# Reshaping a nanobody against a bacterial catalase

Our target was catalase from Heyndrickxia coagulans.

Target sequence: MMLPDTRKVGVILGSQFNGPKVAAVVKGLQAAGVQPVIISDKAGDLKGTDGTVFEATETFLTSSSVLFDAIYAAGGQGSTPAFEKNAAQFIHEAFMHYKAIGATFDGVVFLEKANLLNQAGVVTGEDPRQFTEEFVKAIAADRHWDRRLI

Starting nanobody, numbered sequentially rather than by an antibody scheme: QVQLQESGGGLVQTGGSLRLSCKASGRTSSIQATAWSRQAPGKQREFVASILPGISLKYYSGSVKGRFTVSRDNAKETVYLQMNDLKPEDSAVYYCAAALTLPRGTDLGEYDYWGRGTQVTVSS

Modelled complex:
């Protein structure tokens, strides 16, 4: 019996994220067998709005979208303007390789600015459970070959 | 089965620091979360901090936020509580606890295994 490959999701996150809702999504991803990896502009603790804390174990310098099966833009504020630029590049690269892209809450702004909404395998939502279910289905489809690259 | 052993307690002056350790043994791969709680004489046990290392998530109670940090050394199966800027109201017996399922929040009732505790005393 071979161990199944664990799908990995790069979670782009800044400070002051919606603590309860982002935590619900990340827990849901892990429960579905997907390994979340927190990525930000610096390593270390990111504090959410309600005292929820995620530790960023990767940065935009130590990681790239090639390492992940999907990208989730979870929102929050970076420590510098470089956060938005680097997040946009990370998402763009994943999109160009036909990967599933998800965004919730204030993270949706990245997809809006990049005109990625309504593309194949791009999932958004306001309800953490419903979003997570739809995003996991997009991850399971692997690559979204009917996507229009822009 | 999981066994938990706290250490690092002691007597410290107000404003001082301590680092508590929670060493896990047994079926440690089943642990999804580790929490710190505390109980002062005459008070109910209260949540202090927790770490869910598989998803890089931490929680802190309001009374310790900004002063305490929870962390984990994966190689040693040890969770730490770094306590800075200690106050007399932080005096308590500190317990660590482990959960075999992901907790939904800070409810200590979701924790399955408990250590024996370590005393922290903060003098004025």
């Amino acid at each position: 019996m071979m161990l199944p490959d664990t799908r990995k999701v790069g979670v782009i996150l800044g400070s002051q994220f919606n603590g309860p809702k982002v935590a619900a999504v990340v827990k849901g991803l892990q429960a579905a067998g997907v390994q979340p990896v927190i990525i930000s502009d610096k390593a270390g603790d990111l504090k959410g709005t309600d005292g929820t804390v995620f530790e960023a174990t990767e940065t935009f310098l130590t990681s790239s979208s090639v390492l992940f099966d999907a990208i989730y833009a979870a929102g929050g504020q970076g420590s510098t303007p470089a956060f938005e630029k680097n997040a946009a590049q990370f998402i763009h690269e994943a999109f160009m390789h036909y990967k599933a892209i998800g965004a919730t809450f204030d993270g949706v702004v990245f997809l809006e600015k990049a005109n990625l909404l309504n593309q194949a395998g791009v999932v958004t939502g306001e309800d953490p459970r419903q979003f997570t279910e739809e995003f996991v289905k997009a991850i399971a489809a692997d690559r979204h070959w009917d996507r229009r690259l822009i | 089965q999981v066994q938990l052993q706290e250490s690092g307690g002691g007597l410290v002056q107000t404003g001082g620091s301590l680092r508590l350790s929670c060493k896990a043994s047994g079926r440690t791969s089943s642990i999804q979360a580790t929490a710190w709680s505390r109980q002062a004489p005459g008070k109910q046990r209260e949540f202090v901090a927790s770490i869910l290392p598989g998803i890089s998530l931490k929680y802190y109670s309001g009374s310790v936020k900004g002063r305490f940090t929870v962390s984990r050394d994966n190689a040693k199966e040890t969770v730490y509580l770094q306590m800075n800027d200690l106050k007399p109201e932080d005096s308590a017996v500190y317990y660590c606890a482990a959960a075999l399922t992901l907790p939904r929040g800070t409810d200590l009732g979701e924790y399955d295994y408990w250590g024996r505790g370590t005393q922290v005393t903060v003098s004025s």

Every structure and binding outcome I describe was computed, and none was measured.

## 1. Ile55→Tyr

Let's begin in the binder's CDR2 loop. What happened to predicted binding with Ile55→Tyr was that it fell sharply. The isoleucine had nestled against the target's Val26, Lys27 and Gln30, on a helix, and Pro36, on a strand. With tyrosine, no reliable complex emerged, so I can only infer that the ring was too bulky for that niche. The starting design remained our reference, meaning the best design so far.

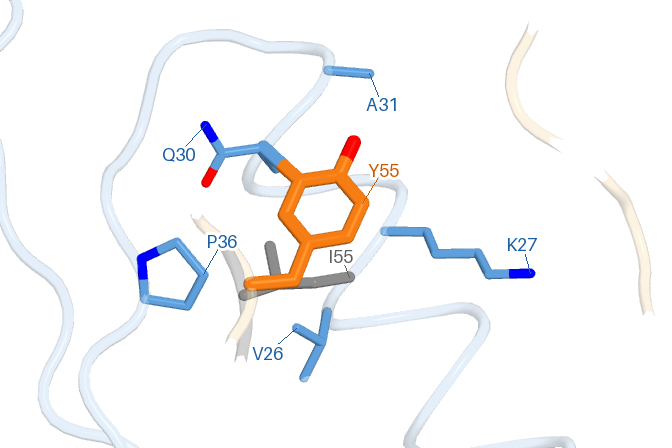
Ile55→Tyr beside target Val26, Lys27, Gln30 and Pro36, with the old side chain gray, the new one orange and target residues blue. These views use one predicted model apiece and draw its polar contacts as dashes; the discussion ignores those that don't recur across predictions.

## 2. Leu52→Met

The Leu52→Met mutation, also in CDR2, enhanced predicted affinity for the target. You might expect a new contact, but leucine and methionine both merely grazed the target's Lys27, so the contacts did not explain the gain. This candidate became the reference.

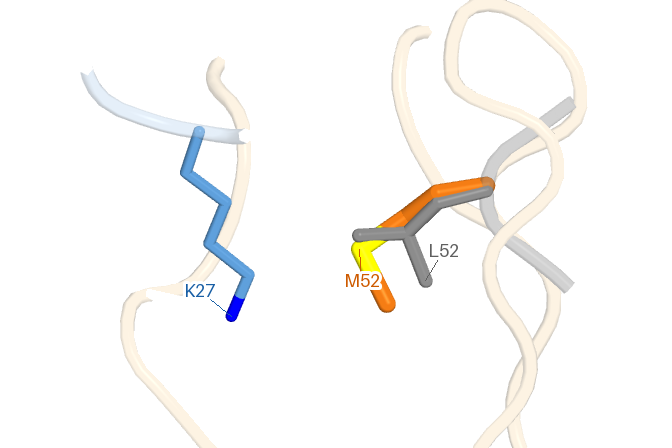
Leu52→Met next to target Lys27.

## 3. Thr34→Val/Met52→Glu/Arg104→Glu

It seemed that Thr34→Val/Met52→Glu/Arg104→Glu left modelled affinity lower. The binder's Glu52 formed a salt bridge with target Lys27, while position 104, in CDR3, lost its backbone hydrogen bond to that lysine. Position 34, in CDR1, had no consistent contact either way. Perhaps the salt bridge could not repay the cost of drawing charges out of water, though no mutation was tested separately. The reference kept Met52.

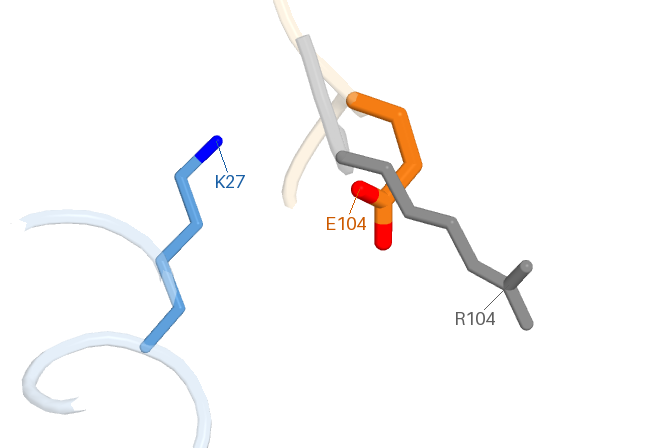
Arg104→Glu next to target Lys27.

## 4. Gly54→Arg/Leu57→Phe/Arg104→Met

When Gly54→Arg/Leu57→Phe/Arg104→Met was applied to the binder, predicted binding went up. In the reference, Leu57 of CDR2 had rested only on target Phe54; phenylalanine also reached Ala23, Lys27 and Thr52. The binder's Arg54 preserved a backbone hydrogen bond to target Gln35. Its Met104 preserved the one to Lys27 and now leaned on that lysine, as did Met52, although binder Lys58 stopped packing against target Val53.

Broader nonpolar contact across helix and strand was a plausible cause, but I cannot credit any one mutation. All three entered the reference.

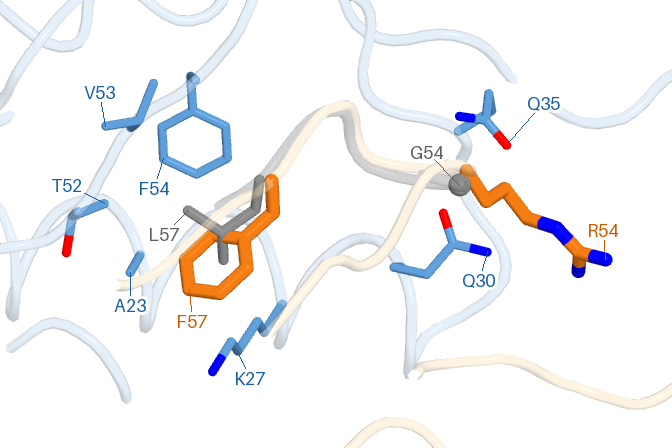
Leu57→Phe and Gly54→Arg among target Ala23, Lys27, Gln35, Thr52 and Phe54.

## 5. Leu102→Phe

Introducing Leu102→Phe in CDR3 gave us a decline in computed binding. Both side chains lay against Lys27 and Gln30 on the target helix, and binder Lys58 even regained its packing with target Val53. The contacts therefore offered no clear explanation, although the rigid ring may have fitted less comfortably. The reference retained leucine.

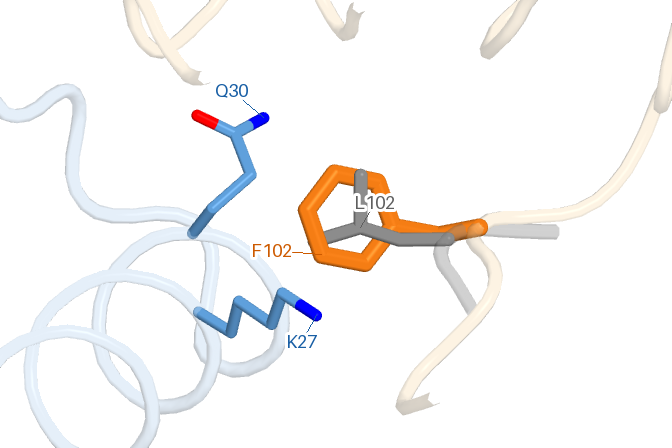
Leu102→Phe beside target Lys27 and Gln30.

## 6. Phe57→Asn/Tyr59→Trp/Met104→Leu

Predicted binding with Phe57→Asn/Tyr59→Trp/Met104→Leu worsened greatly, and the nanobody could no longer be placed with confidence. Previously, its Phe57 had spanned the target's helix and strand, Tyr59 had covered target Gly51 and Thr52, and Met104 had engaged Lys27. A small polar asparagine probably suited the patch around target Ala23 and Phe54 poorly, but either companion mutation could have contributed. The reference stood.

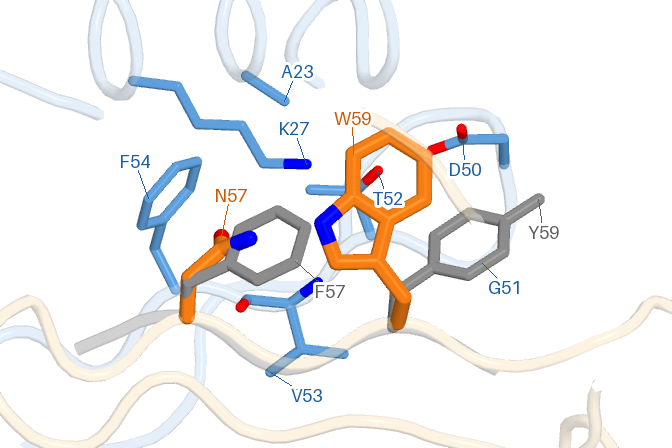
Tyr59→Trp and Phe57→Asn, laid onto the earlier design's pose, near target Ala23, Lys27, Gly51, Thr52 and Phe54.

## 7. Ser56→Leu/Phe57→Val/Tyr59→Asn

What happened to modelled binding with Ser56→Leu/Phe57→Val/Tyr59→Asn was that it plunged, leaving no trustworthy pose to inspect. Consider what this CDR2 stretch had been doing: Ser56 paired backbone to backbone with target Glu55, while the two aromatic rings covered the neighbouring surface. Shrinking both rings may have removed the packing that supported that pairing. None of these mutations was kept.

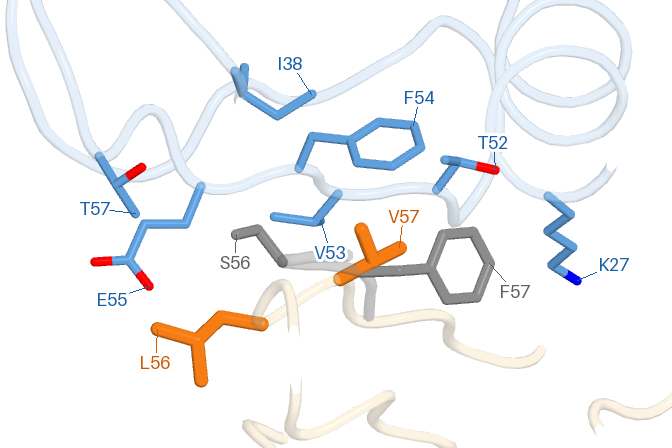
Phe57→Val and Ser56→Leu, laid onto the earlier design's pose, near target Lys27, Ile38, Phe54 and Glu55.

## 8. Arg54→Lys/Leu102→Ser/Gly105→Glu

The Arg54→Lys/Leu102→Ser/Gly105→Glu combination was roughly neutral for predicted affinity. In CDR3, Glu105 made a salt bridge with target Lys27, which glycine had only brushed, and binder Lys58 regained packing with target Val53. Against that, the binder's Lys54 lacked the hydrogen bond to Gln35, Ser102 gave up leucine's packing on the helix, and Met104 lost its hold on Lys27. Gains and losses may have cancelled. The reference was unchanged.

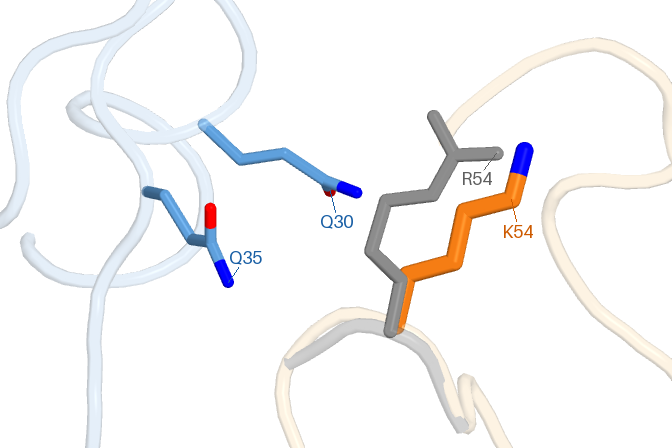
Arg54→Lys beside target Gln30 and Gln35.

## 9. Ile55→Ser/Lys58→Gly/Gly105→Ser

It appeared that Ile55→Ser/Lys58→Gly/Gly105→Ser left computed affinity far lower, with no dependable bound arrangement. The binder's Ile55 had filled the niche by target Val26 and Pro36. Its Lys58 had made a salt bridge with target Asp45 and a backbone pairing with Val53, whereas Gly105 had hardly met the target. I suspect the loss of a hydrophobic anchor and a charge pair together, without being able to separate them. This candidate was dropped.

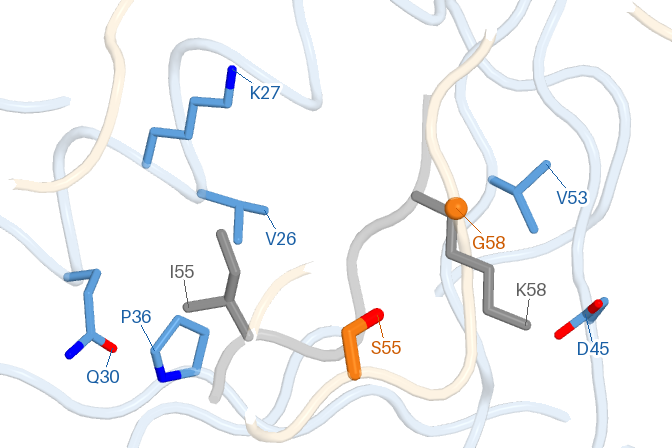
Ile55→Ser and Lys58→Gly, laid onto the earlier design's pose, near target Val26, Gln30, Pro36, Asp45 and Val53.

## 10. Phe57→Leu/Ala99→Ser/Met104→Leu

Once Phe57→Leu/Ala99→Ser/Met104→Leu was applied, predicted binding went down. The binder's Leu57 held on to target Phe54 but lost Ala23, Lys27 and Thr52. Leu104 kept its backbone hydrogen bond to Lys27, yet it and binder residues 52 and 102 all ceased to pack there. The binder's Tyr59 gained a hydrogen bond to that lysine and lost packing with target Gly51; position 99 had no steady contact before or after. Thinner coverage of the helix seemed the likeliest cause, and the reference stayed.

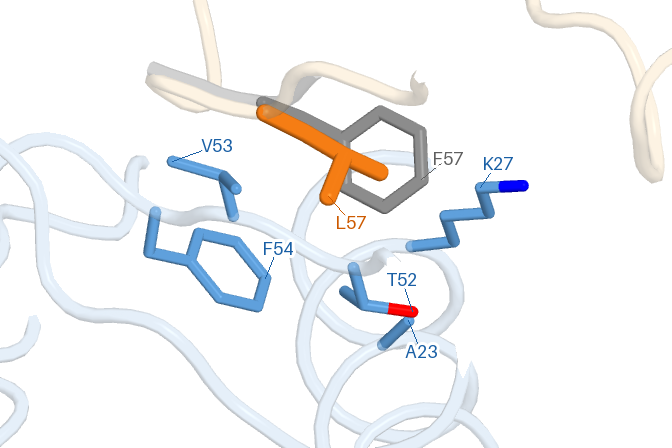
Phe57→Leu among target Ala23, Lys27, Thr52 and Phe54.

## 11. Arg54→Thr/Ser56→Tyr/Met104→Gln

With Arg54→Thr/Ser56→Tyr/Met104→Gln introduced, what we got was a decline in expected binding. All three positions kept their backbone hydrogen bonds. The binder's Tyr56 reached beyond target Glu55 to Ile38 and Thr57, while Gln104 lacked methionine's packing against Lys27. Notice that a wider reach at position 56 did not guarantee a better candidate, although the contacts could not identify the costly mutation. Nothing was carried forward.

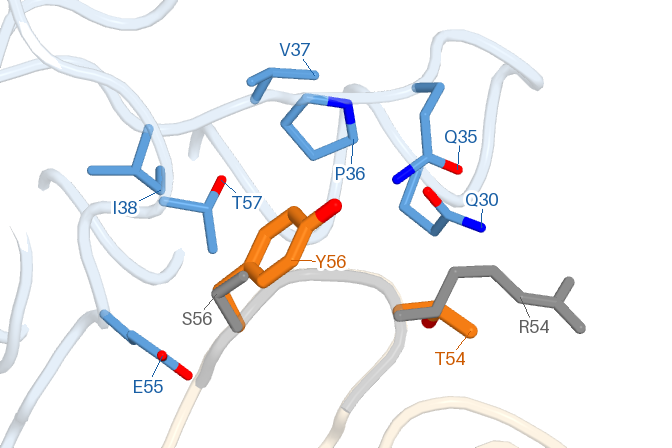
Ser56→Tyr and Arg54→Thr near target Gln35, Ile38, Glu55 and Thr57.

## 12. Leu102→Ala

Predicted binding with Leu102→Ala held about level. The leucine had lain against target Lys27 and Gln30, and alanine made no lasting contact at all. Because this mutation came alone, we can infer that the leucine's packing contributed little overall, however useful it looked. The reference still carried Leu102.

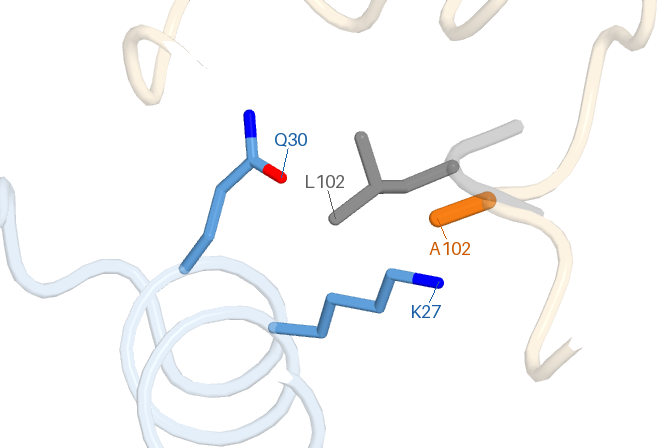
Leu102→Ala beside target Lys27 and Gln30.

## 13. Ser56→Gly

What happened to computed binding with Ser56→Gly was that it went down. The backbone pairing with target Glu55 survived, but serine's packing against that residue vanished, and renewed packing between binder Lys58 and target Val53 did not compensate. Glycine may also have made this paired stretch too flexible. Serine stayed in the reference.

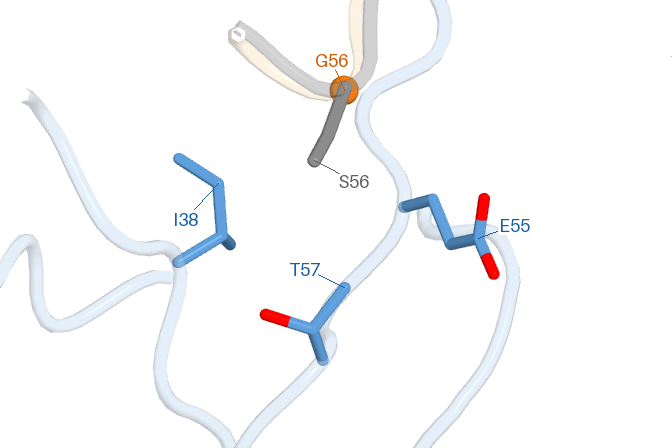
Ser56→Gly near target Ile38, Glu55 and Thr57.

## 14. Phe57→Met/Met104→Gln/Gly105→Ser

The Phe57→Met/Met104→Gln/Gly105→Ser mutations enhanced predicted affinity. The binder's Met57 covered the same target residues as phenylalanine: Ala23, Lys27, Thr52 and Phe54. Gln104 lost both the backbone hydrogen bond and the packing with Lys27, and Ser105, like glycine, only skimmed it.

So the contacts did not account for the improvement. A flexible methionine might have settled more comfortably between helix and strand, but it was never tested alone. This candidate became the reference, with all three mutations.

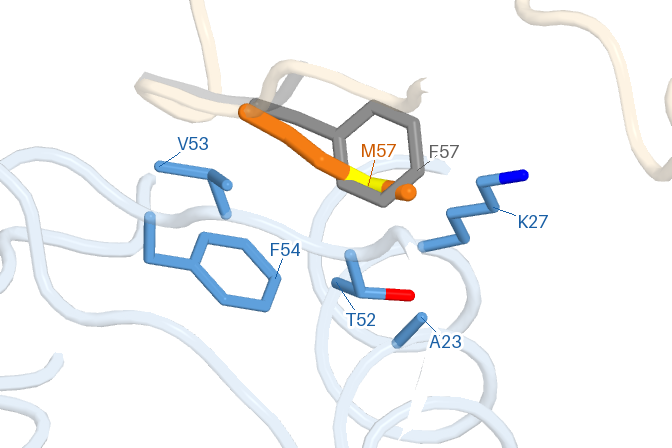
Phe57→Met among target Ala23, Lys27, Thr52 and Phe54.

## 15. Arg54→Gly/Met57→Leu/Pro103→Gly

It seemed that Arg54→Gly/Met57→Leu/Pro103→Gly left modelled affinity much lower. The binder's Gly54 still bonded to target Gln35 through its backbone, but Leu57 retreated to Phe54 alone, and Gly103 lost proline's backbone hydrogen bond to Lys27. Among other shifts, the binder's framework residue Lys65 lost its hydrogen bond to target Asp50. Reduced packing and a looser CDR3 could both have mattered. The reference was retained.

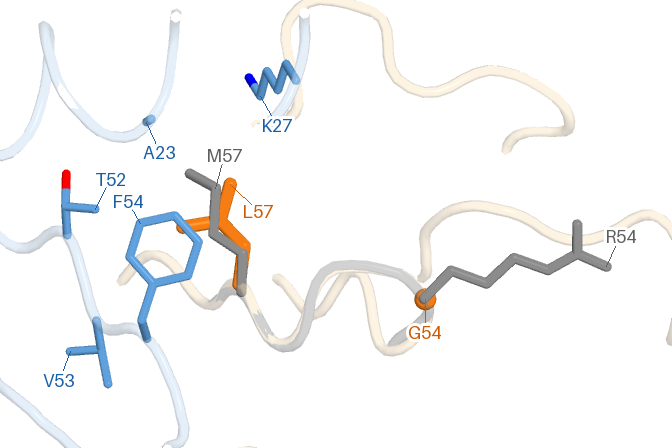
Met57→Leu and Arg54→Gly, shown with target Ala23, Lys27, Thr52 and Phe54.

## 16. Ser56→Met/Met57→Leu/Gln104→Asp

When Ser56→Met/Met57→Leu/Gln104→Asp was applied, predicted binding dropped steeply. The binder's Met56 added packing with target Ile38 and Thr57, and Asp104 made a backbone hydrogen bond to Lys27. However, Leu57 lost target Lys27 and Thr52, and the bond from binder Lys65 to target Asp50 disappeared again. I would infer that the additions could not replace what was lost, though a bulkier residue 56 or the new charge may have carried its own cost. The reference stood.

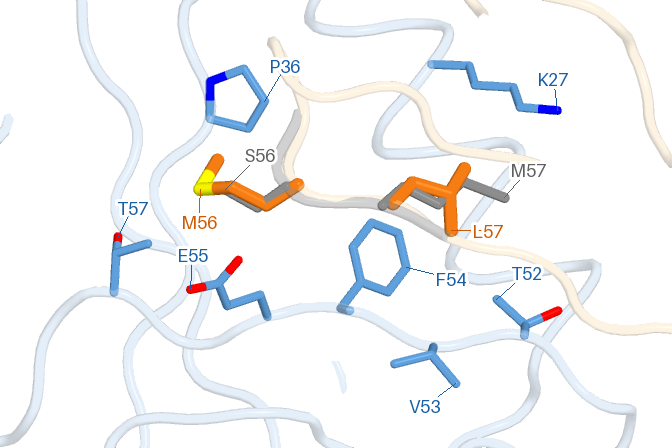
Ser56→Met and Met57→Leu near target Lys27, Thr52, Phe54, Glu55 and Thr57.

## 17. Lys58→Leu/Leu102→Trp/Ser105→Asn

Introducing Lys58→Leu/Leu102→Trp/Ser105→Asn brought a large decline in computed binding. The binder's Leu58 kept the backbone pairing with target Val53 and packed against it, but could not form the salt bridge with Asp45. Trp102 leaned on target Gln30 while losing Lys27, and Asn105 made only glancing contacts. The missing charge pair was a natural suspect, as was another large ring at position 102. These mutations were discarded.

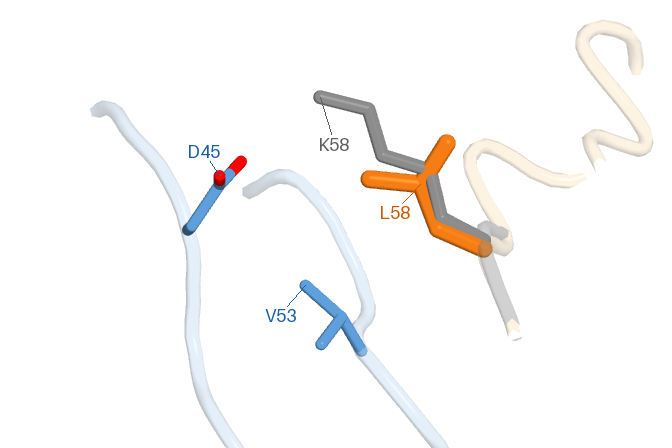
Lys58→Leu beside target Asp45 and Val53.

## What this target asked of a binder

The best design was candidate 14, predicted to bind far better than the start and differing from it by Leu52→Met/Gly54→Arg/Leu57→Met/Arg104→Gln/Gly105→Ser.

Final sequence: QVQLQESGGGLVQTGGSLRLSCKASGRTSSIQATAWSRQAPGKQREFVASIMPRISMKYYSGSVKGRFTVSRDNAKETVYLQMNDLKPEDSAVYYCAAALTLPQSTDLGEYDYWGRGTQVTVSS

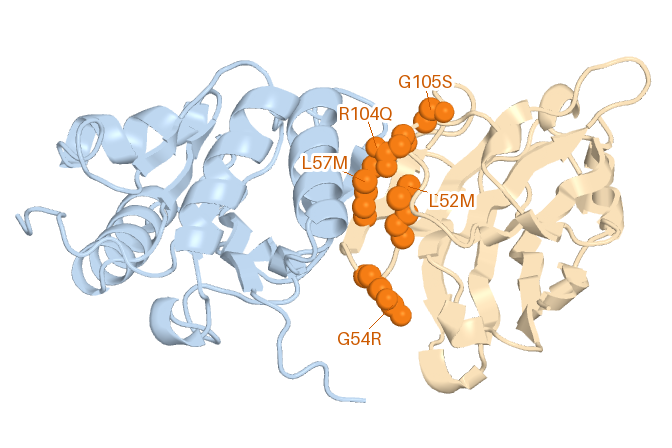
The final complex, with the target pale blue, the binder pale orange and side chains that differ from the start as orange spheres.

So what should you take away? The predictions favored an interface carried by CDR2 and the adjoining framework, with binder residues 56, 58 and 60 pairing through their backbones with target Glu55, Val53 and Gly51. Along that stretch, they favored a compact hydrophobic isoleucine at 55, a small serine at 56, and a positive lysine at 58 facing target Asp45. At 57 they favored methionine or phenylalanine, which spanned from target Ala23 and Lys27 to Thr52 and Phe54. Remember that the evidence for 57 and 58 came entirely from combined mutations, whereas methionine at 52 helped on its own.

Parts of CDR3 were more forgiving: position 102 tolerated alanine, and the best design had only light contact at 104 and 105.

The predictions disfavored tyrosine at 55, glycine at 56 and phenylalanine at 102, each tested alone. Less directly, they argued against bulky residues at 56, against leucine, valine or asparagine at 57, and against removing the charge at 58. Neither candidate that added a salt bridge to target Lys27 came out ahead. What the predictions favored around that lysine was nonpolar packing from CDR2, with the backbone pairing left intact.